# Fitting a minibinder to a bacterial pyrophosphokinase

How do you grip a surface where greasy side chains sit right beside charged ones? A binder has to cover the hydrocarbon without stranding a charge or a backbone polar group away from water. That is the problem posed by this site on bacterial 2-amino-4-hydroxy-6-hydroxymethyldihydropteridine pyrophosphokinase, an enzyme of folate synthesis.

The target sequence: MVKVIIGLGSNLGNRRQNIQQGLKHLTEAGVKIIKISSYLKNPAAEGTAGGKFLNAAVLAETDLEPEPLLTLLHDIEKDSGRPQPHQPKEARILDLDIIYYADRIIDKPDLQIPHPRRLQRRFVMKPAAEAAPDFCDPVLKKPLKDVVRPFQGR

The starting 88-residue minibinder: RRLTLFELFTEYTEEYEREAAKRGYSPRVLRAATIAFYLFFLDYAGALMPEDDDEDYIEVPLSAEEFVDIFFKKLDADPEFRELKRQQ

Co-folded model of the target and the binder:
Amino acid sequence: MVKVIIGLGSNLGNRRQNIQQGLKHLTEAGVKIIKISSYLKNPAAEGTAGGKFLNAAVLAETDLEPEPLLTLLHDIEKDSGRPQPHQPKEARILDLDIIYYADRIIDKPDLQIPHPRRLQRRFVMKPAAEAAPDFCDPVLKKPLKDVVRPFQGR
Amino acid sequence: RRLTLFELFTEYTEEYEREAAKRGYSPRVLRAATIAFYLFFLDYAGALMPEDDDEDYIEVPLSAEEFVDIFFKKLDADPEFRELKRQQ
Repeated sequence: MVKVIIGLGSNLGNRRQNIQQGLKHLTEAGVKIIKISSYLKNPAAEGTAGGKFLNAAVLAETDLEPEPLLTLLHDIEKDSGRPQPHQPKEARILDLDIIYYADRIIDKPDLQIPHPRRLQRRFVMKPAAEAAPDFCDPVLKKPLKDVVRPFQGR
Repeated sequence: RRLTLFELFTEYTEEYEREAAKRGYSPRVLRAATIAFYLFFLDYAGALMPEDDDEDYIEVPLSAEEFVDIFFKKLDADPEFRELKRQQ
């Protein structure tokens, strides 16, 4: 099994319950959750249809390769429900992202690990660093507690 | 007691691991117990958190020890789990 960091987000309906259901689906699929971050409300998500995001991250272990893991996350997103036909397509009941997969660096059209925009997204990196402060970013070669230092106080 | 979700999960999981280790489960039985524990924890935590609020802290009525004792009482009474243990 290898260590992974998965980001979770919701901006529609009961956001906490949506994230909790995502965690339950991960657990049912055999992804071993090691640490769960606290929730982070994203007040900087102005102009987002559906409302403000609630975000979290987990440190987990899996024996799935990166591509099967991505497929699992997509299946869980589908099972959590799609936006109703009258709702905007950008509205998300549940978003799941692979932020890190061990020390792997993957750059494929449909799979980029580490997540390519992680360093511009406080709502990704603050929860990730809380859940896994000593995890090493394979590109920056730093533990996450040092990667997120610029976001402190924000 | 007030805890963040991170603190709650960490404390309760550590206590579960200590108590599960005492039971001498086979790897297969341990995996099943651990999945059941995470699902039980997530239901509990979800019930403690109000919908759509800004509160980072959870008012927690049970200690980790009390929660884990309740969990194993329920787990040991589960017919499917009892059958799984019988097969180990």

Every structure and outcome here is computed, and nothing is measured at the bench. Each mutant carries swaps in the binder and is compared with the current lead, initially the starting design.

## Phe9→Leu

Is this mutant predicted to bind worse than the current lead? Yes, worse. The binder's Phe9, in helix 1, lies across the target strand from Ile33 to Ile36. With leucine, no reliable complex emerges. Leucine is greasy too, so the ring's breadth probably matters.

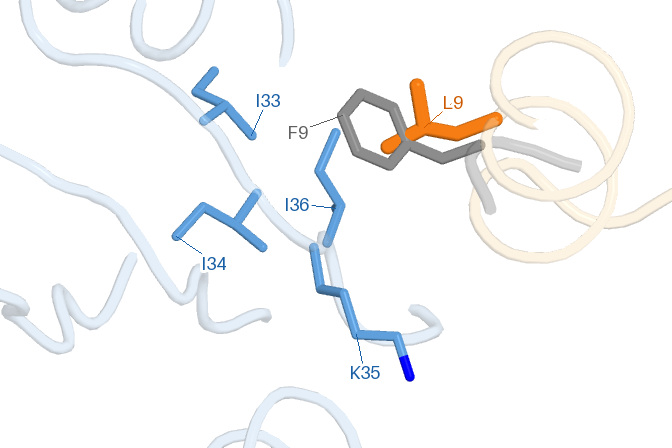
Phe9→Leu beside target Ile33, Ile34, Lys35 and Ile36, with the old side chain gray, the new one orange and target residues blue. Each close-up shows one of several predicted models, with close polar atoms joined by dashes; some don't hold up in repeat predictions, and the text doesn't count them.

## Phe6→Glu

Does this swap damage the interface? Yes, predicted binding suffers. The binder's Phe6, also in helix 1, rests against target Ser37 and Glu130, and the mutant's placement is uncertain. Losing the ring is a likely cost, perhaps compounded by putting an acid near that glutamate.

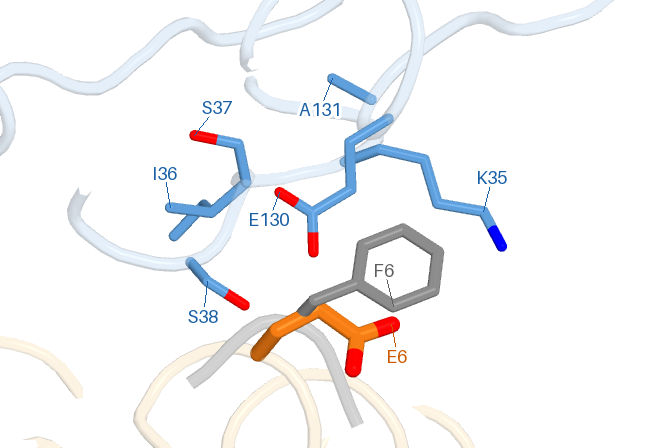
Phe6→Glu near target Ile36, Ser37 and Glu130.

## Glu15→Arg

What does this charge reversal do to predicted affinity? It raises it, and the mutant becomes the lead. Neither side chain at this helix 1 position touches the target steadily. Elsewhere, binder Thr4 gains a hydrogen bond to target Ser38, and binder Asp54 a salt bridge to the target's Arg15. The effect seems indirect.

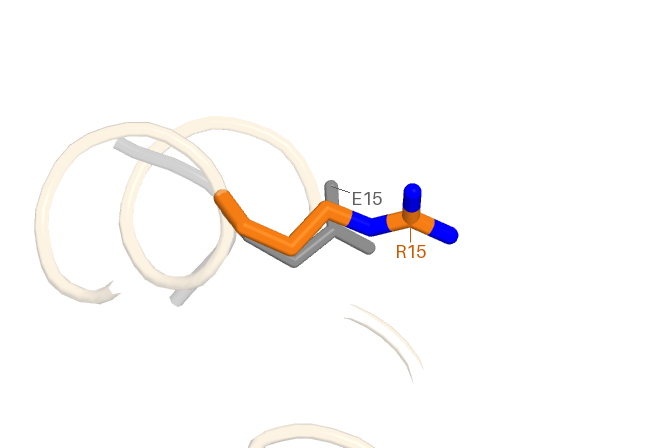
Glu15→Arg, with no target residue near enough to draw.

## Leu5→Met

Is the methionine mutant expected to bind worse? No, far better, and the swap stays. Both residues pack from helix 1 against target Ile36 and Tyr39, while binder Tyr38 loses contact with target Lys32. Those contacts don't explain the gain, though a flexible, unbranched chain may fit the patch more snugly.

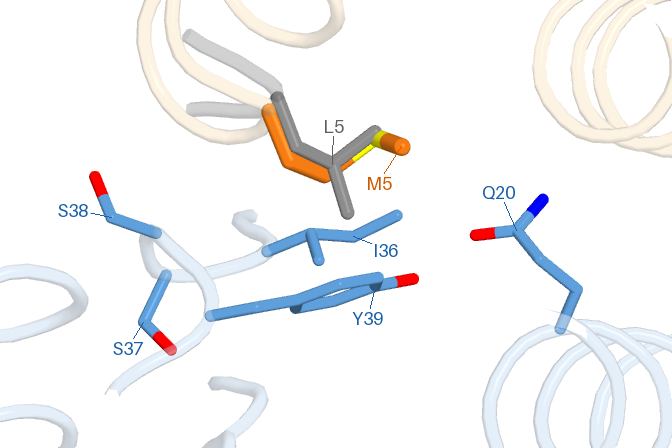
Leu5→Met beside target Ile36 and Tyr39.

## Met49→Gln

Does glutamine here hurt the interface? Yes, modelled binding suffers. Met49, in the binder's long loop, touches target Arg16, Gln20 and Tyr39. Glutamine retains only Arg16, and binder Asp52 loses its salt bridge to target Arg15. Although similar in length, the amide presumably suits this spot less than a nonpolar thioether.

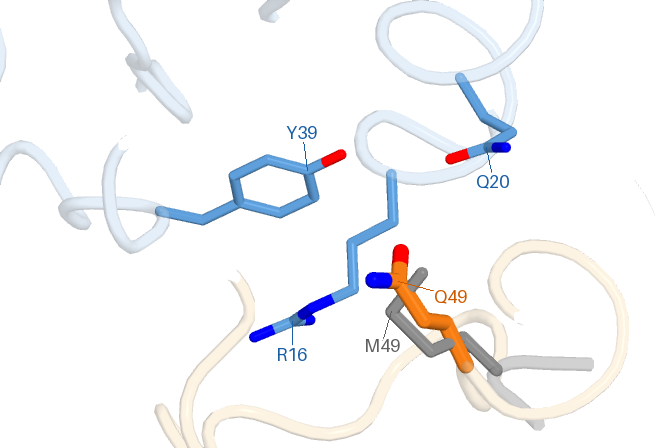
Met49→Gln among target Arg16, Gln20 and Tyr39.

## Phe6→His + Phe9→Met + Asp52→Ser

What do these swaps do to predicted affinity? They reduce it sharply. No dependable binding arrangement remains. Both helix 1 rings are replaced, along with a loop aspartate that touches target Asn14 and pairs with target Arg15. Any of these changes could contribute.

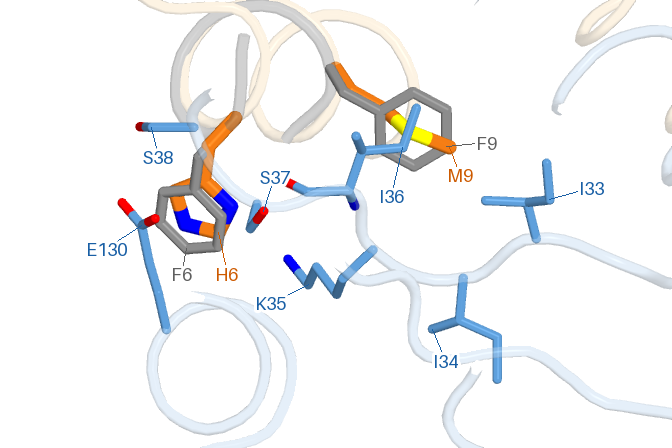
Phe6→His and Phe9→Met along target Ile33 to Ser38 and Glu130.

## Phe6→Met

Is this mutant predicted to bind worse than the lead? Yes, far worse. Methionine keeps the ring's contacts with target Ile36 and Glu130 but loses Ser37. Since methionine is uncharged, repulsion cannot be the whole story at this position. A broad, flat face seems to be what fits.

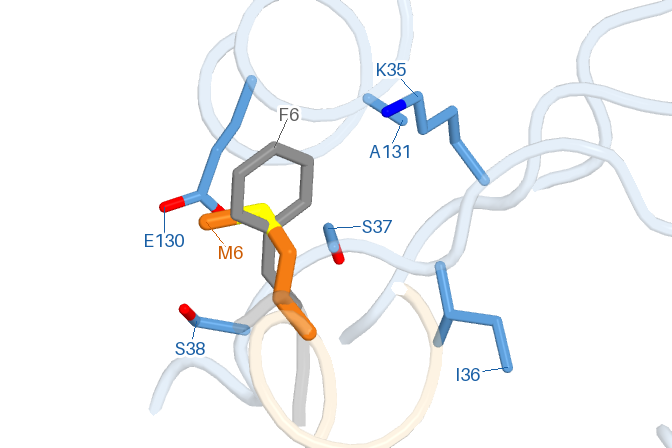
Phe6→Met near target Ile36, Ser37 and Glu130.

## Phe41→His

Does histidine damage the interface? Yes, predicted binding suffers badly. The binder's Phe41, in helix 2, only grazes target Ile36, yet the mutant has no trustworthy pose. That light contact hardly explains the loss. Perhaps the phenyl ring supports the binder's own packing.

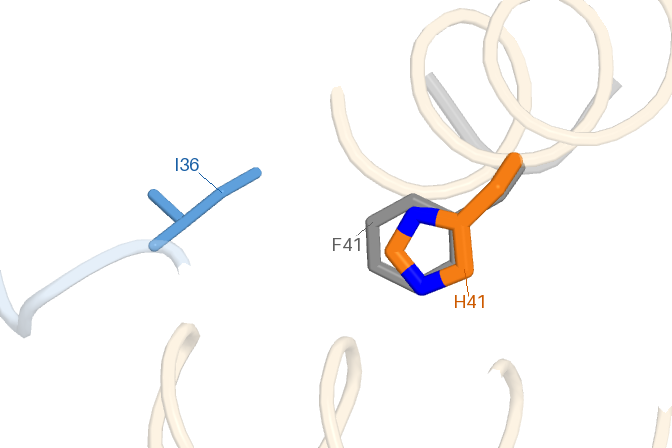
Phe41→His beside target Ile36.

## Tyr38→Gln

What does this swap do to expected affinity? It raises it, giving a new lead. The binder's helix 2 tyrosine leans on target Thr27 and hydrogen-bonds to the backbone of target Ile33. Glutamine keeps that bond and packs against Ile33 instead of Thr27, suggesting that a slimmer polar group fits the strand better. In the binder's loop, Asp53 takes over Asp52's salt bridge to target Arg15.

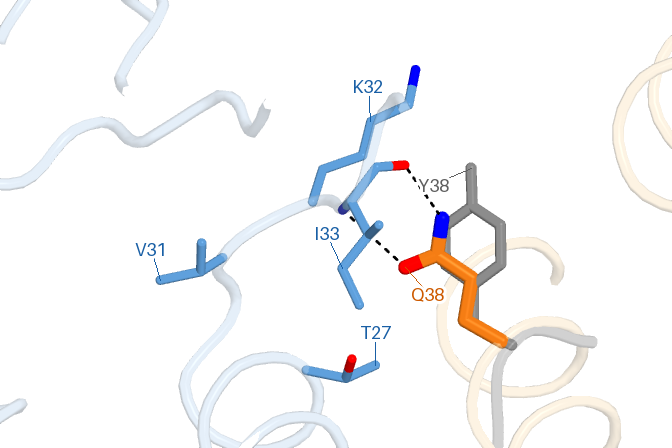
Tyr38→Gln near target Thr27 and Ile33.

## Phe41→Trp

Is the tryptophan mutant predicted to bind worse? Yes, worse. The larger ring packs more fully on target Ile36, and binder Ile35 gains contact with target Thr27 and Gly30. However, binder Asp54 now merely touches target Lys41, without its salt bridge. Taken with histidine, this suggests that phenylalanine's particular size and greasiness matter more than added contact.

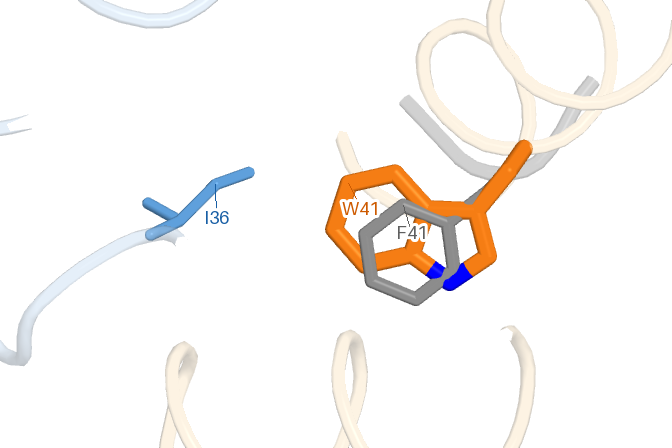
Phe41→Trp beside target Ile36.

## Asp56→Leu + Glu59→Asp + Ala64→Gly

Do these swaps harm the interface? No, predicted binding benefits, and all three join the lead. In the binder's loop, Asp56 just brushes target Tyr39, whereas leucine packs against both Tyr39 and Lys41. Binder positions 59, in a strand, and 64, in helix 3, make no lasting target contact before or after.

The loop also gains backbone hydrogen bonds to target Asn14 and Arg16, while giving up salt bridges from Asp53 to target Arg15 and from Asp54 to target Lys41. Leucine's packing is a plausible cause, but no swap can be credited alone.

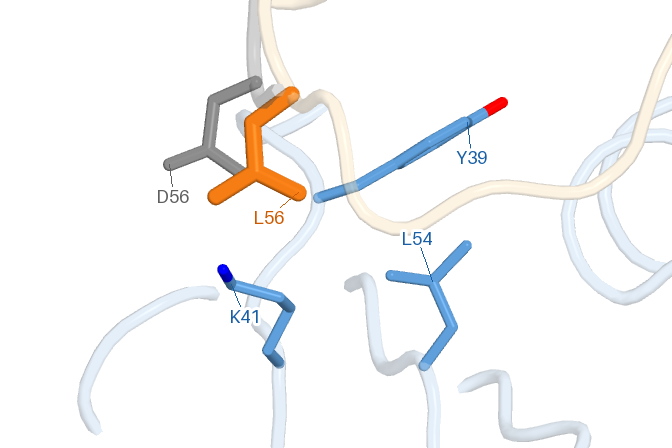
Asp56→Leu near target Tyr39, Lys41 and Leu54.

## Ile35→Lys + Leu56→Tyr + Tyr57→Asp

What does this combination do to predicted affinity? It leaves it about level, so the lead stands. In binder helix 2, Ile35 skims target Thr27, while lysine packs on Thr27 and Glu28 and hydrogen-bonds to the latter's backbone. Binder Tyr56 gives up target Tyr39 but keeps Lys41, touches Arg16 and Leu54, and hydrogen-bonds to Arg15. Binder position 57 loses its faint contact with target Arg16. Gains and losses may cancel.

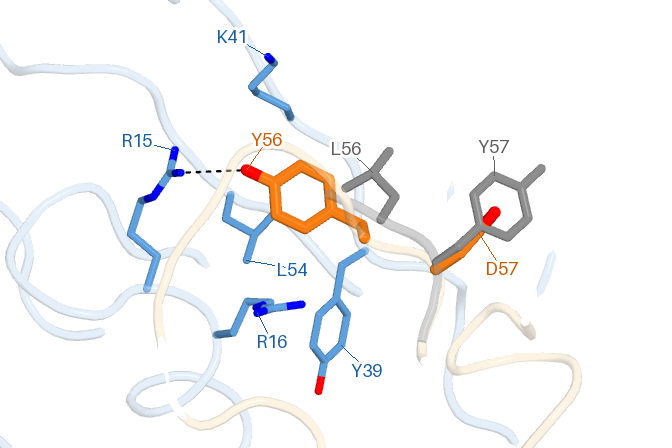
Leu56→Tyr and Tyr57→Asp near target Arg15, Arg16, Tyr39, Lys41 and Leu54.

## Phe9→Arg

Is this mutant expected to bind worse than the lead? Yes, far worse. The ring's packing along target Ile33 to Ile36 gives way to an uncertain complex. Like leucine, arginine lacks the aromatic face, and it also brings positive charge to a greasy stretch containing target Lys35.

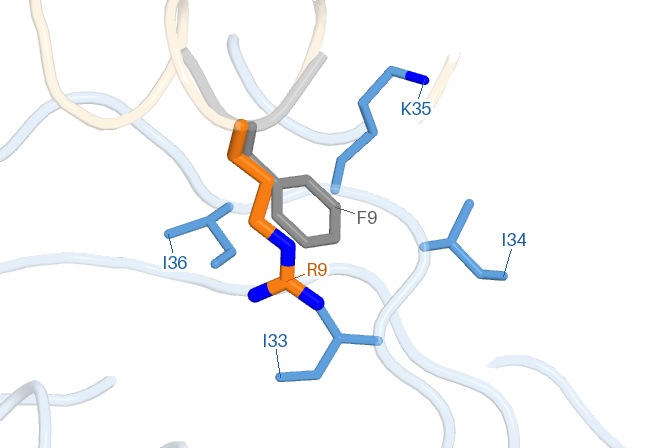
Phe9→Arg laid onto the earlier design's pose, beside target Ile33 to Ile36.

## Gln38→Glu

Does adding a charge here damage the interface? No, predicted binding holds, and the lead keeps glutamine. Glutamate retains the packing and backbone bond at target Ile33, and adds packing and a hydrogen bond at target Thr27. Some binder loop contacts shift from target Asn14 toward Arg15 and Arg16. Either slim polar side chain appears adequate.

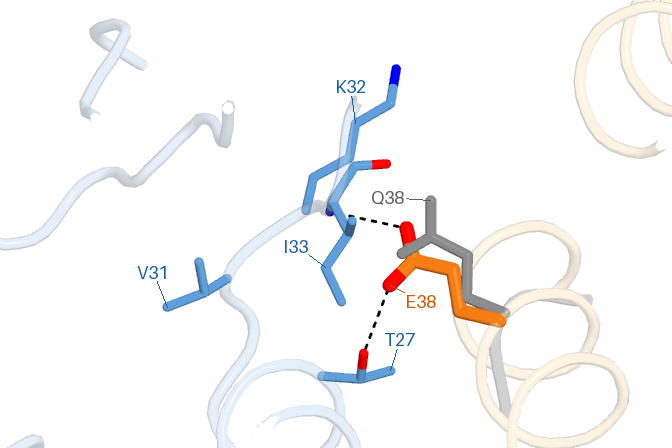
Gln38→Glu near target Thr27 and Ile33.

## Pro50→Ala

What does removing this loop proline do to modelled affinity? Very little, and the swap is not kept. Both residues hydrogen-bond to target Asn14 through their backbone, which probably explains the tolerance. Binder Met49 gains a similar bond, while binder Leu42 loses one to target Gln20.

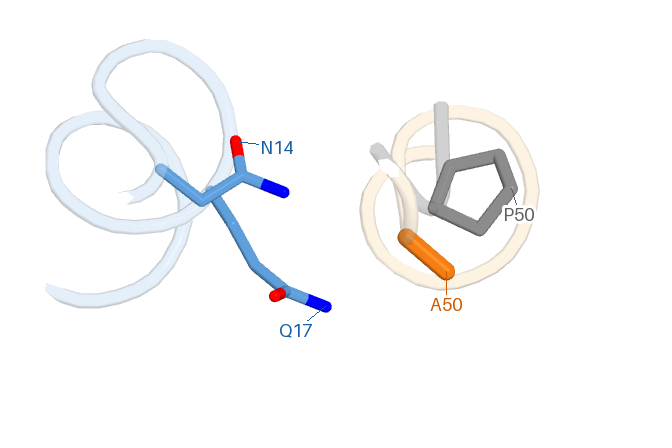
Pro50→Ala near target Asn14 and Gln17.

## Asp43→Ile + Glu55→Ser + Tyr57→Val

Is this mutant predicted to bind worse? No, it is comparable, and the lead is unchanged. In binder helix 2, isoleucine replaces aspartate's salt bridge to target Lys24 with packing against it, plausibly along the lysine's hydrocarbon stem. In the binder's loop, position 55 keeps its backbone bond to target Arg16, and position 57 still only brushes that arginine.

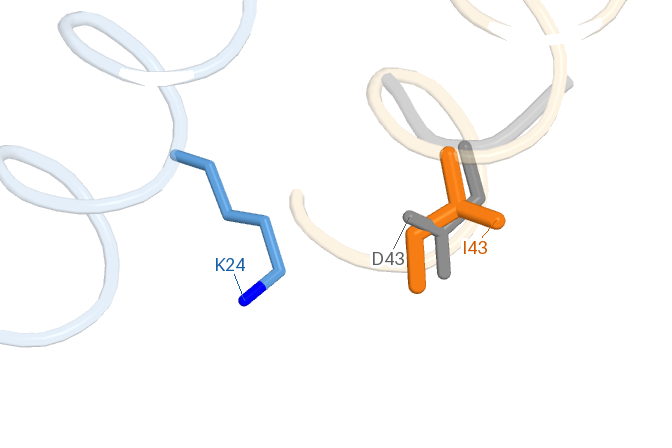
Asp43→Ile beside target Lys24.

## What this target wants

The best design carries Leu5→Met + Glu15→Arg + Tyr38→Gln + Asp56→Leu + Glu59→Asp + Ala64→Gly. It forms a confidently modelled interface and is predicted to bind far better than the start.

Its sequence: RRLTMFELFTEYTERYEREAAKRGYSPRVLRAATIAFQLFFLDYAGALMPEDDDELYIDVPLSGEEFVDIFFKKLDADPEFRELKRQQ

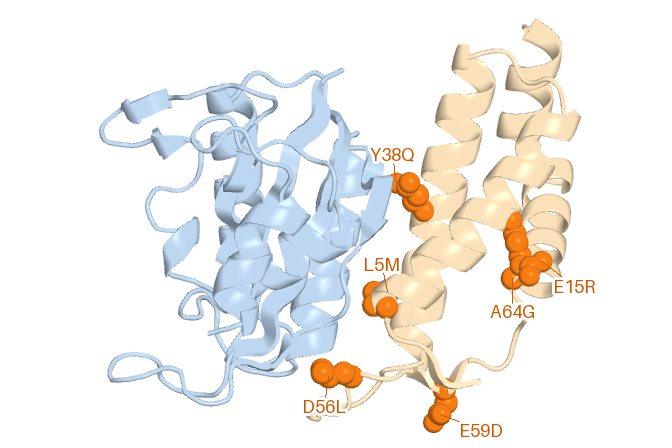
The final complex, with the target pale blue, the binder pale orange and side chains that differ from the start as orange spheres.

The predictions favor a hydrophobic grip on the target's Ile33 to Tyr39 stretch, with phenylalanine at binder positions 6 and 9 and methionine at 5. They also favor keeping binder Phe41, despite its slight target contact, and Met49 against target Arg16, Gln20 and Tyr39.

Binder position 38 does best with glutamine or glutamate reaching the target's Ile33 backbone. Nearby, binder Leu39 and Leu42 cover the target helix around Lys24, though neither is varied. The binder's acidic loop meets target Asn14, Arg15 and Arg16 through backbone bonds and shifting salt bridges. Leucine at binder position 56 is favored as part of a group, and arginine at 15 seems to help indirectly.

The predictions argue against replacing the binder's three key phenylalanines, even with the other greasy or aromatic residues tried, and against glutamine at 49. Extra contacts alone are no reason to expect a better design.